Minibinder mutations against a Pseudomonadota riboflavin kinase

A tryptophan flanked by prolines sits in a loop of riboflavin kinase from Pseudomonadota, at a site that also takes in a short stretch of strand and parts of nearby helices. The designs described here were variants of a 72-residue helical minibinder modelled against that site. Every structure was computed, and every change in binding reflects a prediction about the interface, with nothing measured.

Target sequence: MMTDTTRIELEGHVCPGRGEAAGFTSLEWVIVEFRKALGFIPWPGTFNLRMRGASWDRARRRLRATAGIPIAPRAGFCAAKCFGVHIAGHLTGAVVFPAMPDYPDDKFEIVAPLPIRETLGLQDGDLVNLSLDLATSARRGGLPA

Starting binder sequence: MSREEERRALLEELEEVQRYFERLRFIPDDALDERIAEKLRAFLREMLKNKDNPEARQKYLSRIRALIEEFV

Structure prediction before any mutation:
Amino acid sequence: MMTDTTRIELEGHVCPGRGEAAGFTSLEWVIVEFRKALGFIPWPGTFNLRMRGASWDRARRRLRATAGIPIAPRAGFCAAKCFGVHIAGHLTGAVVFPAMPDYPDDKFEIVAPLPIRETLGLQDGDLVNLSLDLATSARRGGLPA
Amino acid sequence: MSREEERRALLEELEEVQRYFERLRFIPDDALDERIAEKLRAFLREMLKNKDNPEARQKYLSRIRALIEEFV
């Protein structure tokens, strides 16, 4: 699998989440998995963006074809993959894609160690720039082959 | 200090916190419990409440560093 850093620049519009992510991100096994894989403890909930446009359509296809950082399935939760992200040039998080057939094609759910909306003073509809890292070697301390 | 300079200082402090969080990759699976995670979040909330008070933010930043250093 590719170990080179390849970044995708995207934009999305802040949107509300469903509220259930706070419970998920507070589960002990989730905290352990994100801490080990991504180097942070999730802030409860997700920062949510609606993605649109031709640039997104091309990026979506590439993200589907990219392995990302795996999150194994647990009882009651399907497998997922995630990608590291820089949000608005300053904040670090990870976008998470559950392996569900009917997961929306135009939604980003971002897990982060900080409350992104509050930190950046964002409201629904605001435009946010993202820089995604498609590399599968987000963990520190590992050596590529 | 201008408002732009204050926002930049806060963001730099938060970037430092994010770098400290990287140390958490290397602790044992059961070393960090929910109460410690809540303390880290509470200190972060206090930093965010004190956008115009760098001395207060530095107090909470130091507490975050100390808490994480207990695990190294």
């Amino acid at each position: 699998m590719m170990t080179d850093t390849t970044r995708i620049e995207l934009e999305g519009h802040v949107c509300p989440g469903r509220g259930e992510a706070a419970g998920f991100t507070s589960l002990e096994w989730v905290i352990v998995e994100f801490r080990k894989a991504l180097g942070f403890i999730p802030w409860p909930g997700t920062f949510n963006l609606r993605m649109r446009g031709a640039s997104w359509d091309r990026a979506r296809r590439r993200l589907r074809a990219t392995a990302g950082i795996p999150i194994a399935p647990r009882a009651g939760f399907c497998a997922a993959k995630c990608f590291g992200v820089h949000i608005a040039g300053h904040l670090t998080g990870a976008v998470v894609f559950p392996a569900m057939p009917d997961y929306p094609d135009d939604k980003f759910e971002i897990v982060a160690p900080l409350p992104i909306r509050e930190t950046l003073g964002l409201q629904d509809g605001d435009l946010v720039n993202l820089s995604l890292d498609l590399a599968t070697s987000a963990r520190r301390g590992g050596l590529p082959a | 200090m201008s408002r732009e300079e204050e926002r930049r200082a806060l963001l730099e402090e938060l970037e430092e916190v994010q770098r400290y969080f990287e140390r958490l990759r290397f602790i044992p699976d059961d070393a960090l419990d929910e109460r410690i995670a809540e303390k880290l979040r509470a200190f972060l909330r206090e930093m965010l409440k004190n956008k115009d008070n760098p001395e207060a933010r530095q107090k909470y930043l130091s507490r975050i560093r100390a808490l994480i250093e207990e695990f190294v």

In the starting model, the binder's first helix ran past target H90, T92, P113 and L114. The following loop lay by target R35, and the second helix crossed target I41 and W43. All mutations were in the binder, and each trial was built on and compared with the baseline, the best design up to that point.

Trial 1 combined E22F in the first helix with A37N in the second. E22 had rested against target R140, and A37 against target I41. The pair was expected to enhance affinity and became the baseline. F22 lay among target G39, F40, T92, P113, L143 and P144, while N37 only grazed I41. Covering this largely nonpolar patch with a ring was a plausible benefit, though this trial alone could not separate the mutations.

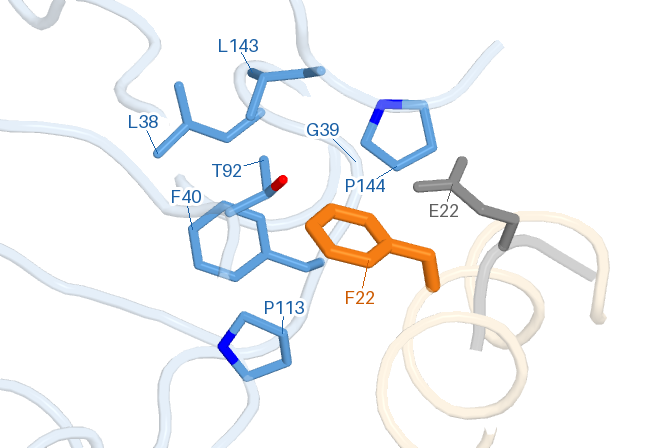
E22F near target F40, T92, P113 and P144, with the old binder overlaid on the new pose, the old side chain gray, the new one orange and target residues blue. These views use one predicted model apiece and draw its polar contacts as dashes; the text follows the consensus of the predictions, so the two can differ.

Trial 2 made I36V in the second helix, where the isoleucine had no lasting contact with the target. Predicted affinity was essentially unchanged, and the baseline stayed. The valine made no lasting contact either, so trimming a methyl group here probably left the interface undisturbed.

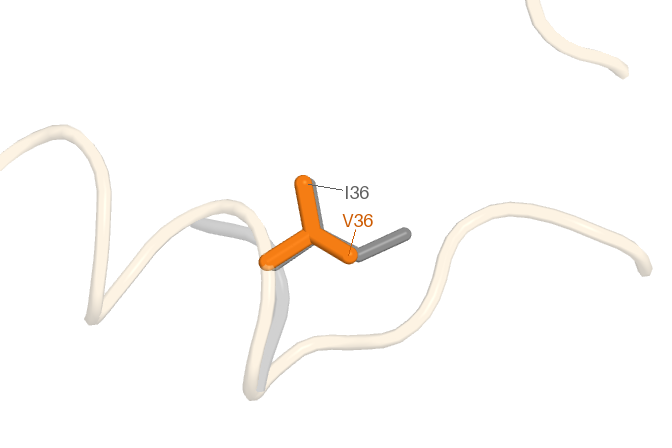
I36V, with no target residue near enough to be drawn.

Trial 3 tested F22H, replacing the ring that covered the patch around target F40 and P113. This was expected to reduce affinity sharply and was dropped. H22 formed a hydrogen bond to the backbone of target G39 but lost the nonpolar contacts, and binder R25 let go of target A145. A polar ring was apparently a poor match for this surface.

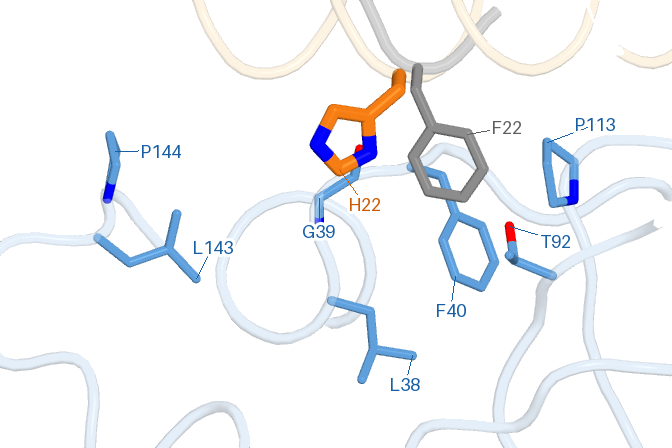
F22H near target G39, F40, T92 and P113.

Trial 4 introduced Q18V in the first helix. Q18 had hydrogen-bonded to the backbone of target H90 and T92 and lain against L91 and L114. A large loss of affinity was predicted, and the mutation was discarded. The variant could not be placed reliably on the target. Valine is short and has no polar group, so it probably could not replace the glutamine's hold on the target strand.

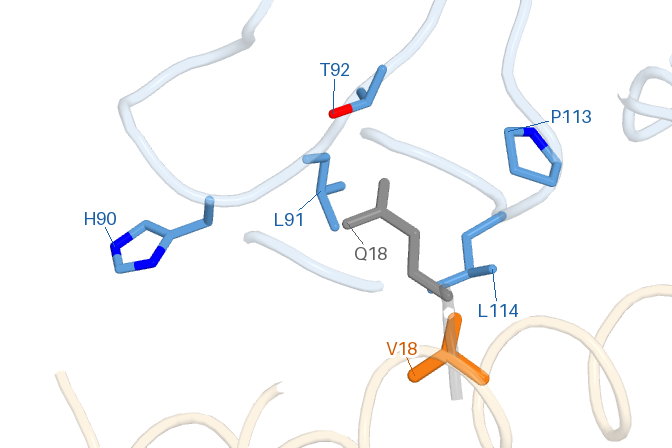
Q18V near target H90, L91, T92 and L114, with the variant overlaid on the earlier pose.

Trial 5 made R7L near the start of the first helix, where the arginine only brushed target L120. The mutation was expected to reduce affinity greatly and was not kept. L7 found no stable partner, the binder shifted, and contacts from binder R25 to target A145 and from binder L48 to target E118 disappeared. The arginine's faint contact did not explain so large an effect.

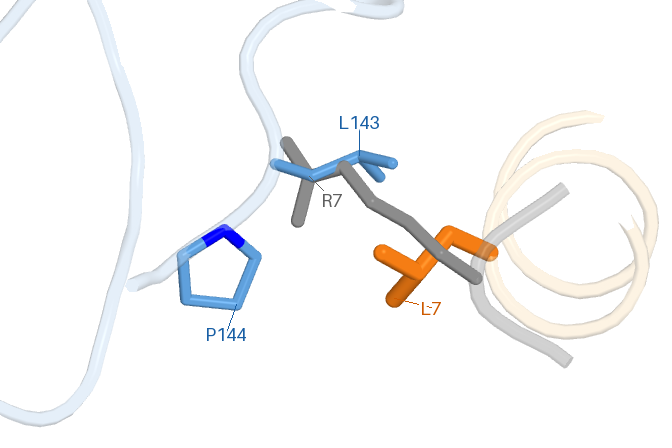
R7L with target L143 and P144, the old binder overlaid on the new pose.

Trial 6 replaced the same arginine, at the edge of target L120, through R7M. Expected affinity held about level, so R7 stayed. M7 had no persistent target contact, and binder K51 gained a hydrogen bond to the backbone of target T119. The positive charge thus seemed dispensable, and why leucine had fared so differently remained unclear.

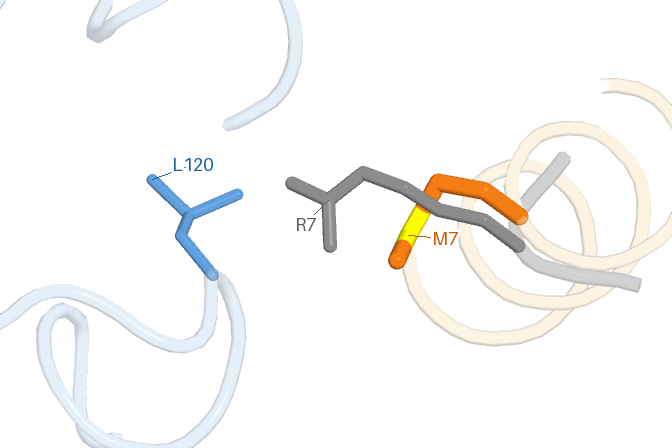
R7M near target L120.

Trial 7 tried F22L at the phenylalanine lying among target G39, F40, T92, P113, L143 and P144. No clear change in affinity was predicted, and the baseline kept F22. The leucine retained only the contact with target F40. This suggested that a nonpolar group against F40 mattered more than aromaticity or the breadth of the footprint.

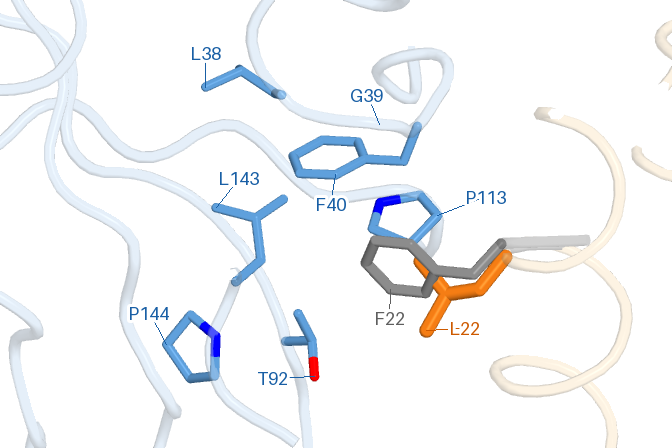
F22L near target F40, T92 and P113.

Trial 8 made F22M, again exchanging the ring on the patch around target F40. Affinity was expected to stay much the same, and the baseline stood. M22 also touched just F40, consistent with a general preference for hydrophobic side chains. Binder R25 lost its hold on target A145 at no evident cost, so that contact was unlikely to explain the earlier setbacks by itself.

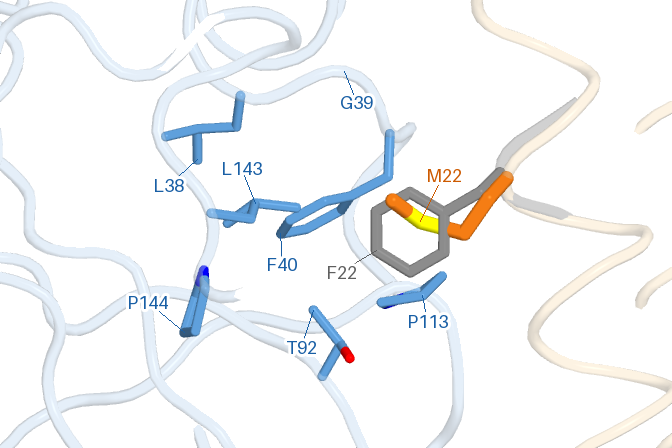
F22M near target G39, F40 and P144.

Trial 9 reversed a charge in the first helix with E15K. The glutamate had leaned on target H90 and hydrogen-bonded to it. The swap was expected to reduce affinity and was set aside. K15 still touched the histidine, but the hydrogen bond was gone, as were binder R25's contacts with target A145. Lysine cannot accept a hydrogen bond as a carboxylate does, which probably made it the poorer partner.

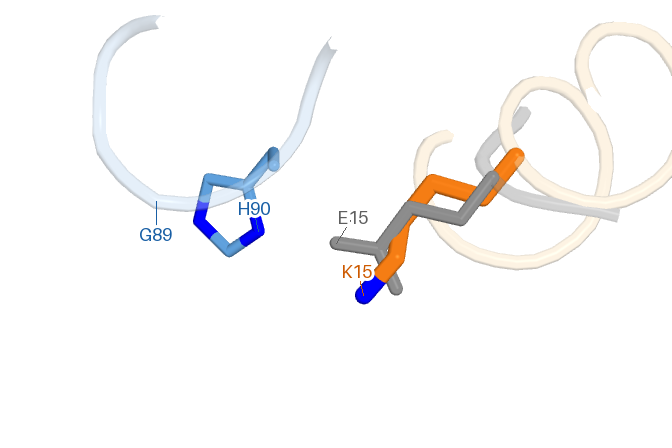
E15K beside target G89 and H90.

Trial 10 added a hydroxyl with F21Y, at a first-helix ring that sat against target P113 and L114. Predicted affinity fell steeply, and F21 was retained. Y21 touched the same residues, and the only bond lost ran from binder R25 to target A145, so the contacts did not account for the drop. The hydroxyl may have been crowded or left without a partner in nonpolar surroundings.

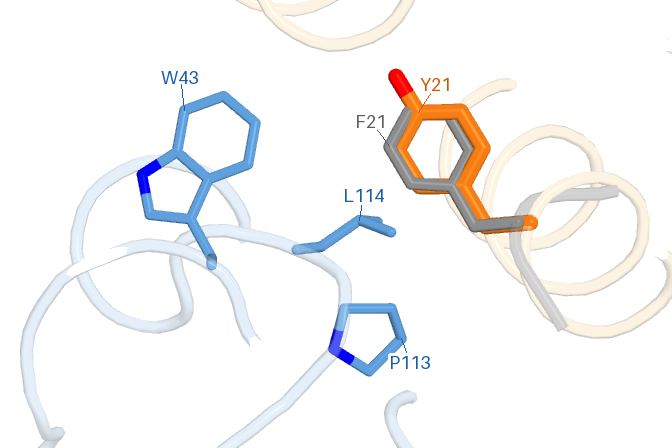
F21Y near target W43, P113 and L114.

Trial 11 used F22E to put the original glutamate back in place of the ring on target F40 and P113, while keeping N37. The reversion was expected to reduce affinity by a wide margin and was rejected. E22 merely skimmed target G39, F40 and T92, and binder Q18 lost its bond to the H90 backbone. Isolating position 22 in this way pointed to the phenylalanine as the main source of the gain in trial 1.

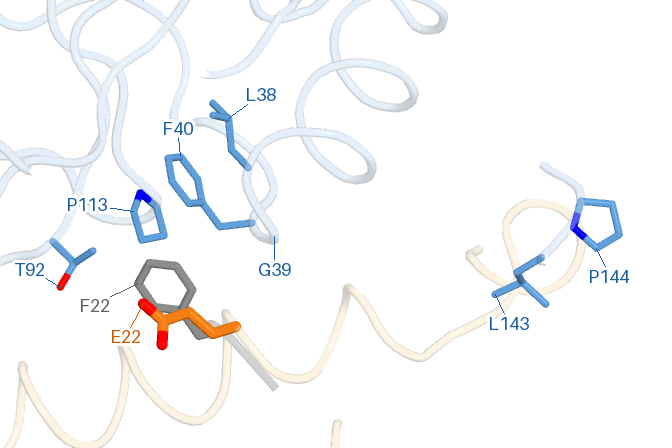
F22E near target G39, F40 and T92.

Trial 12 paired F22E with K51R in the loop after the second helix. F22 had covered the target F40 patch, and K51 had hydrogen-bonded to the backbone of target E118. Much weaker binding was predicted, and neither mutation was kept. E22 just reached target G39, and R51 held no regular contact. A new salt bridge from binder D29 to target K36 did not compensate. F22E alone had already caused a large drop, leaving the effect of K51R uncertain.

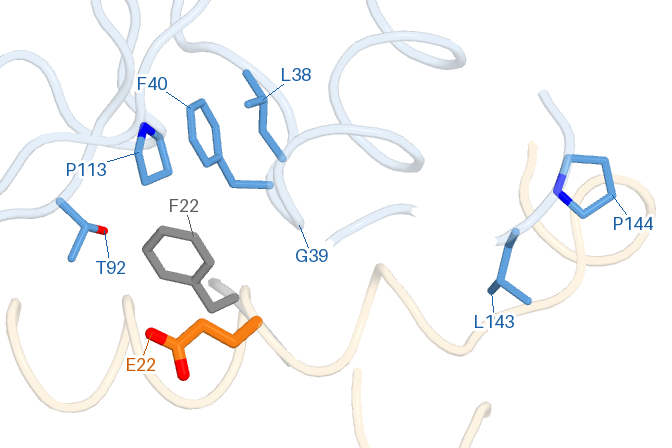
F22E, from the variant that also carried K51R, near target G39, F40 and T92.

Trial 13 tested F21R, replacing the ring against target P113 and L114. It was expected to reduce affinity severely, and the baseline was left alone. No dependable bound arrangement emerged. Arginine would have brought a charge onto a proline and a leucine, a mismatch in keeping with the result for tyrosine.

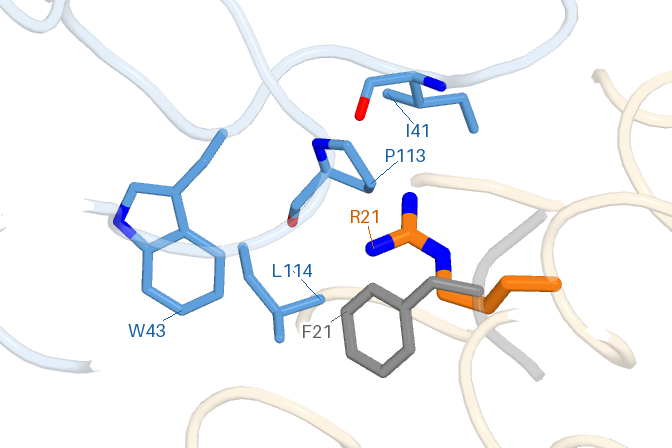
F21R near target I41, W43, P113 and L114, with the variant overlaid on the earlier pose.

Trial 14 made I27L in the loop between the first two helices, where the backbone of I27 hydrogen-bonded to target R35. The mutation was expected to enhance affinity and joined the baseline. L27 itself had no sustained target contact, and binder L24 also lost its backbone bond to R35, but binder D30 and D33 now formed salt bridges with that arginine. The benefit was probably indirect, with leucine letting the loop and the start of the second helix settle differently.

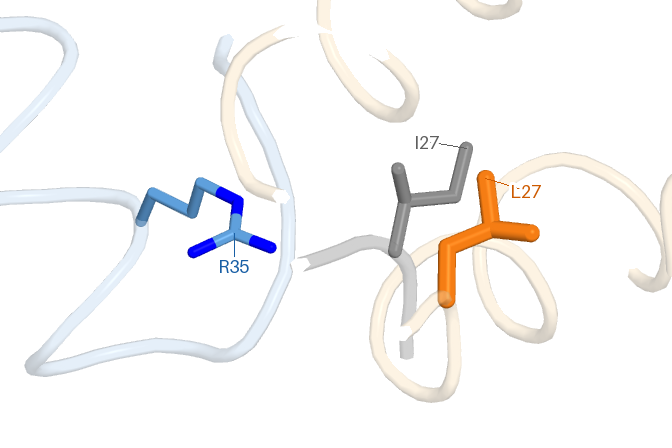
I27L beside target R35.

Trial 15 introduced F26K at the end of the first helix, where the phenylalanine touched target A145, the last residue of the chain. The prediction was a major loss of affinity, so F26 stayed. The model gave no trustworthy placement for this variant. Such a small contact hardly explained the result, although the ring may also have supported the binder's own turn.

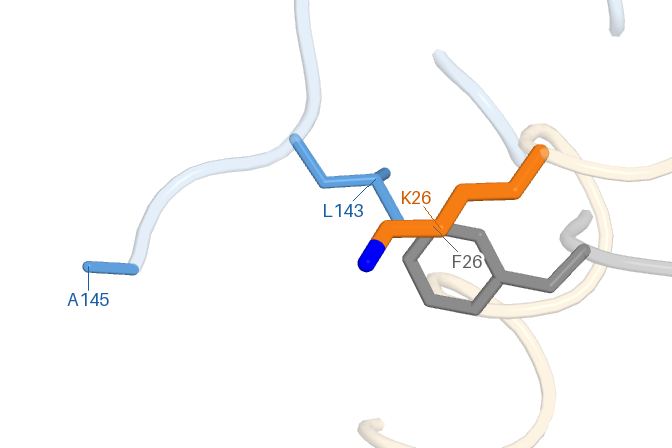
F26K near target L143 and A145.

Trial 16 tried F21I, at a ring that in this baseline rested on target P113. Affinity was expected to decline, and the mutation was not adopted. I21 still touched P113, but the salt bridges from binder D30 and D33 to target R35 gave way to one from binder D29. Isoleucine kept the position nonpolar, yet its shorter, branched shape may have seated the helix less well.

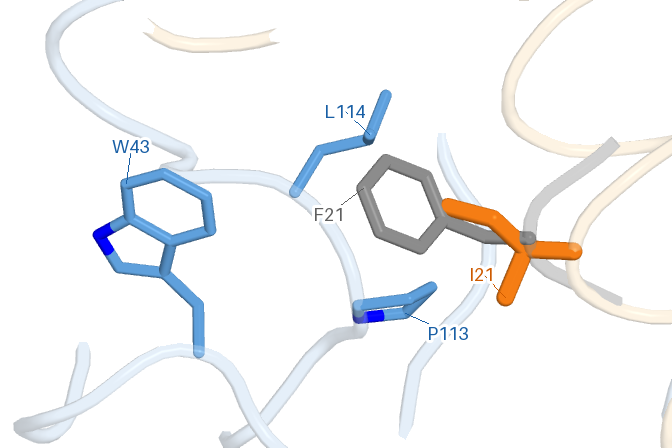
F21I near target W43, P113 and L114.

Trial 17 made D33A in the second helix, removing an aspartate that lay against target R35 and formed a salt bridge with it. This was expected to enhance affinity, and it was carried into the baseline. A33 still touched R35, binder D30 kept its own salt bridge, and binder L24 regained its backbone bond to the arginine. Binder D30 and E34 also reached target V32 and I31, respectively. The second acid was probably unnecessary, and a small, helix-favoring alanine may have allowed a closer fit.

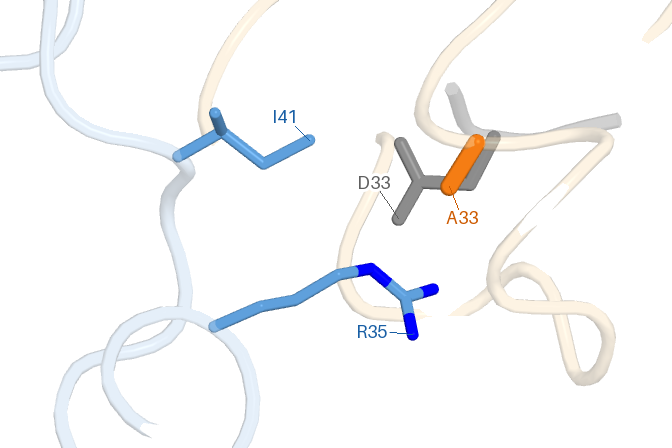
D33A near target R35 and I41.

Trial 18 tested L44Y in the second helix, where the leucine sat against target W43 and L114. Predicted affinity showed little change, and L44 remained. Y44 kept those contacts, reached target P115 and hydrogen-bonded to T119, while binder L48 lost touch with target P115 and E118. The larger side chain seemed to gain about as much as its neighbor gave up.

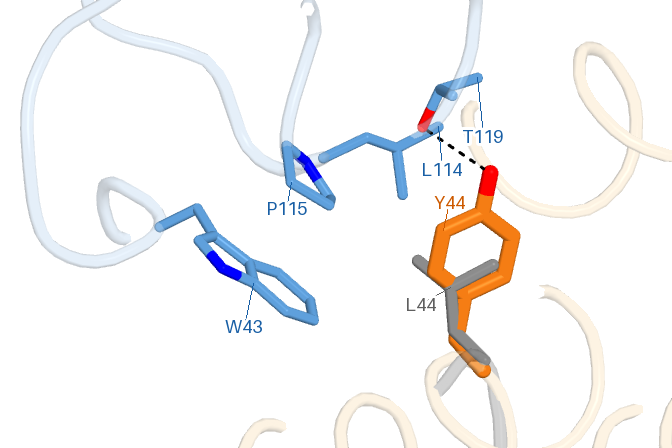
L44Y near target W43, L114, P115 and T119.

Trial 19 combined F22W with L27Q. In this baseline F22 contacted target F40, T92, P113 and P144, and the backbone of L27 hydrogen-bonded to target R35. Together the mutations were expected to reduce affinity drastically, and both were dropped. The bound position was too uncertain to assign contacts. Tryptophan may have been too bulky, or glutamine may have unsettled the loop, but neither was tested alone.

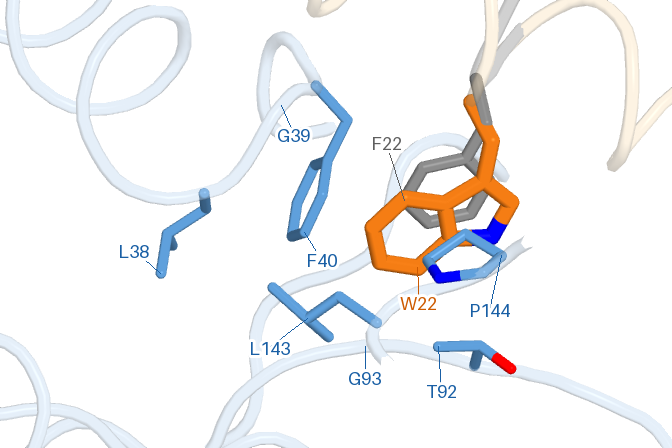
F22W near target F40, T92, L143 and P144, with the variant overlaid on the earlier pose.

The best design overall came from trial 17 and carried E22F, I27L, D33A and A37N. Its interface was modelled with confidence, and it was expected to bind far more strongly than the starting binder.

Final binder sequence: MSREEERRALLEELEEVQRYFFRLRFLPDDALAERINEKLRAFLREMLKNKDNPEARQKYLSRIRALIEEFV

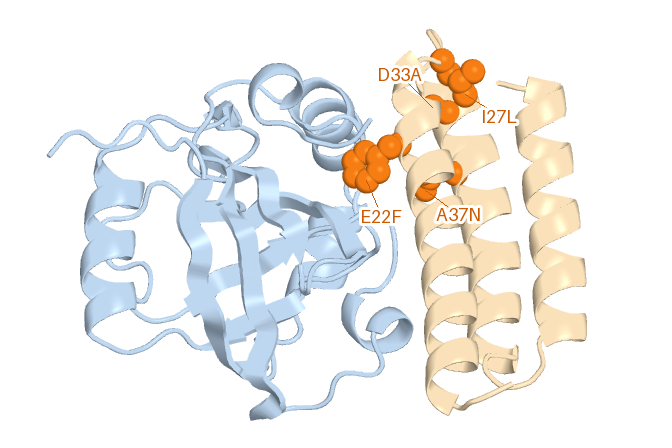
The final complex, with the target pale blue, the binder pale orange and side chains that differ from the start shown as orange spheres.

The predictions favored a first helix that combined nonpolar coverage with well-placed hydrogen bonds. Target F40 was best served by phenylalanine, leucine or methionine at binder position 22, and target P113 by phenylalanine at 21. Beside them, the target strand favored glutamine at 18 for the backbone of H90 and T92, and glutamate at 15 for the H90 side chain. Around target R35, the preferred arrangement was leucine at binder 27, aspartate at 30 and alanine at 33. Binder R41, L44 and R45 covered target W43, though of these only position 44 was varied, and it tolerated tyrosine.

The predictions argued against histidine or glutamate at binder 22, tyrosine, arginine or isoleucine at 21, valine at 18 and lysine at 15. Lysine at 26 and leucine at 7 were also disfavored, despite the slight contacts at those positions. Extra polar bonds did not reliably help, and the favored designs above all kept nonpolar side chains against the target's F40 and P113.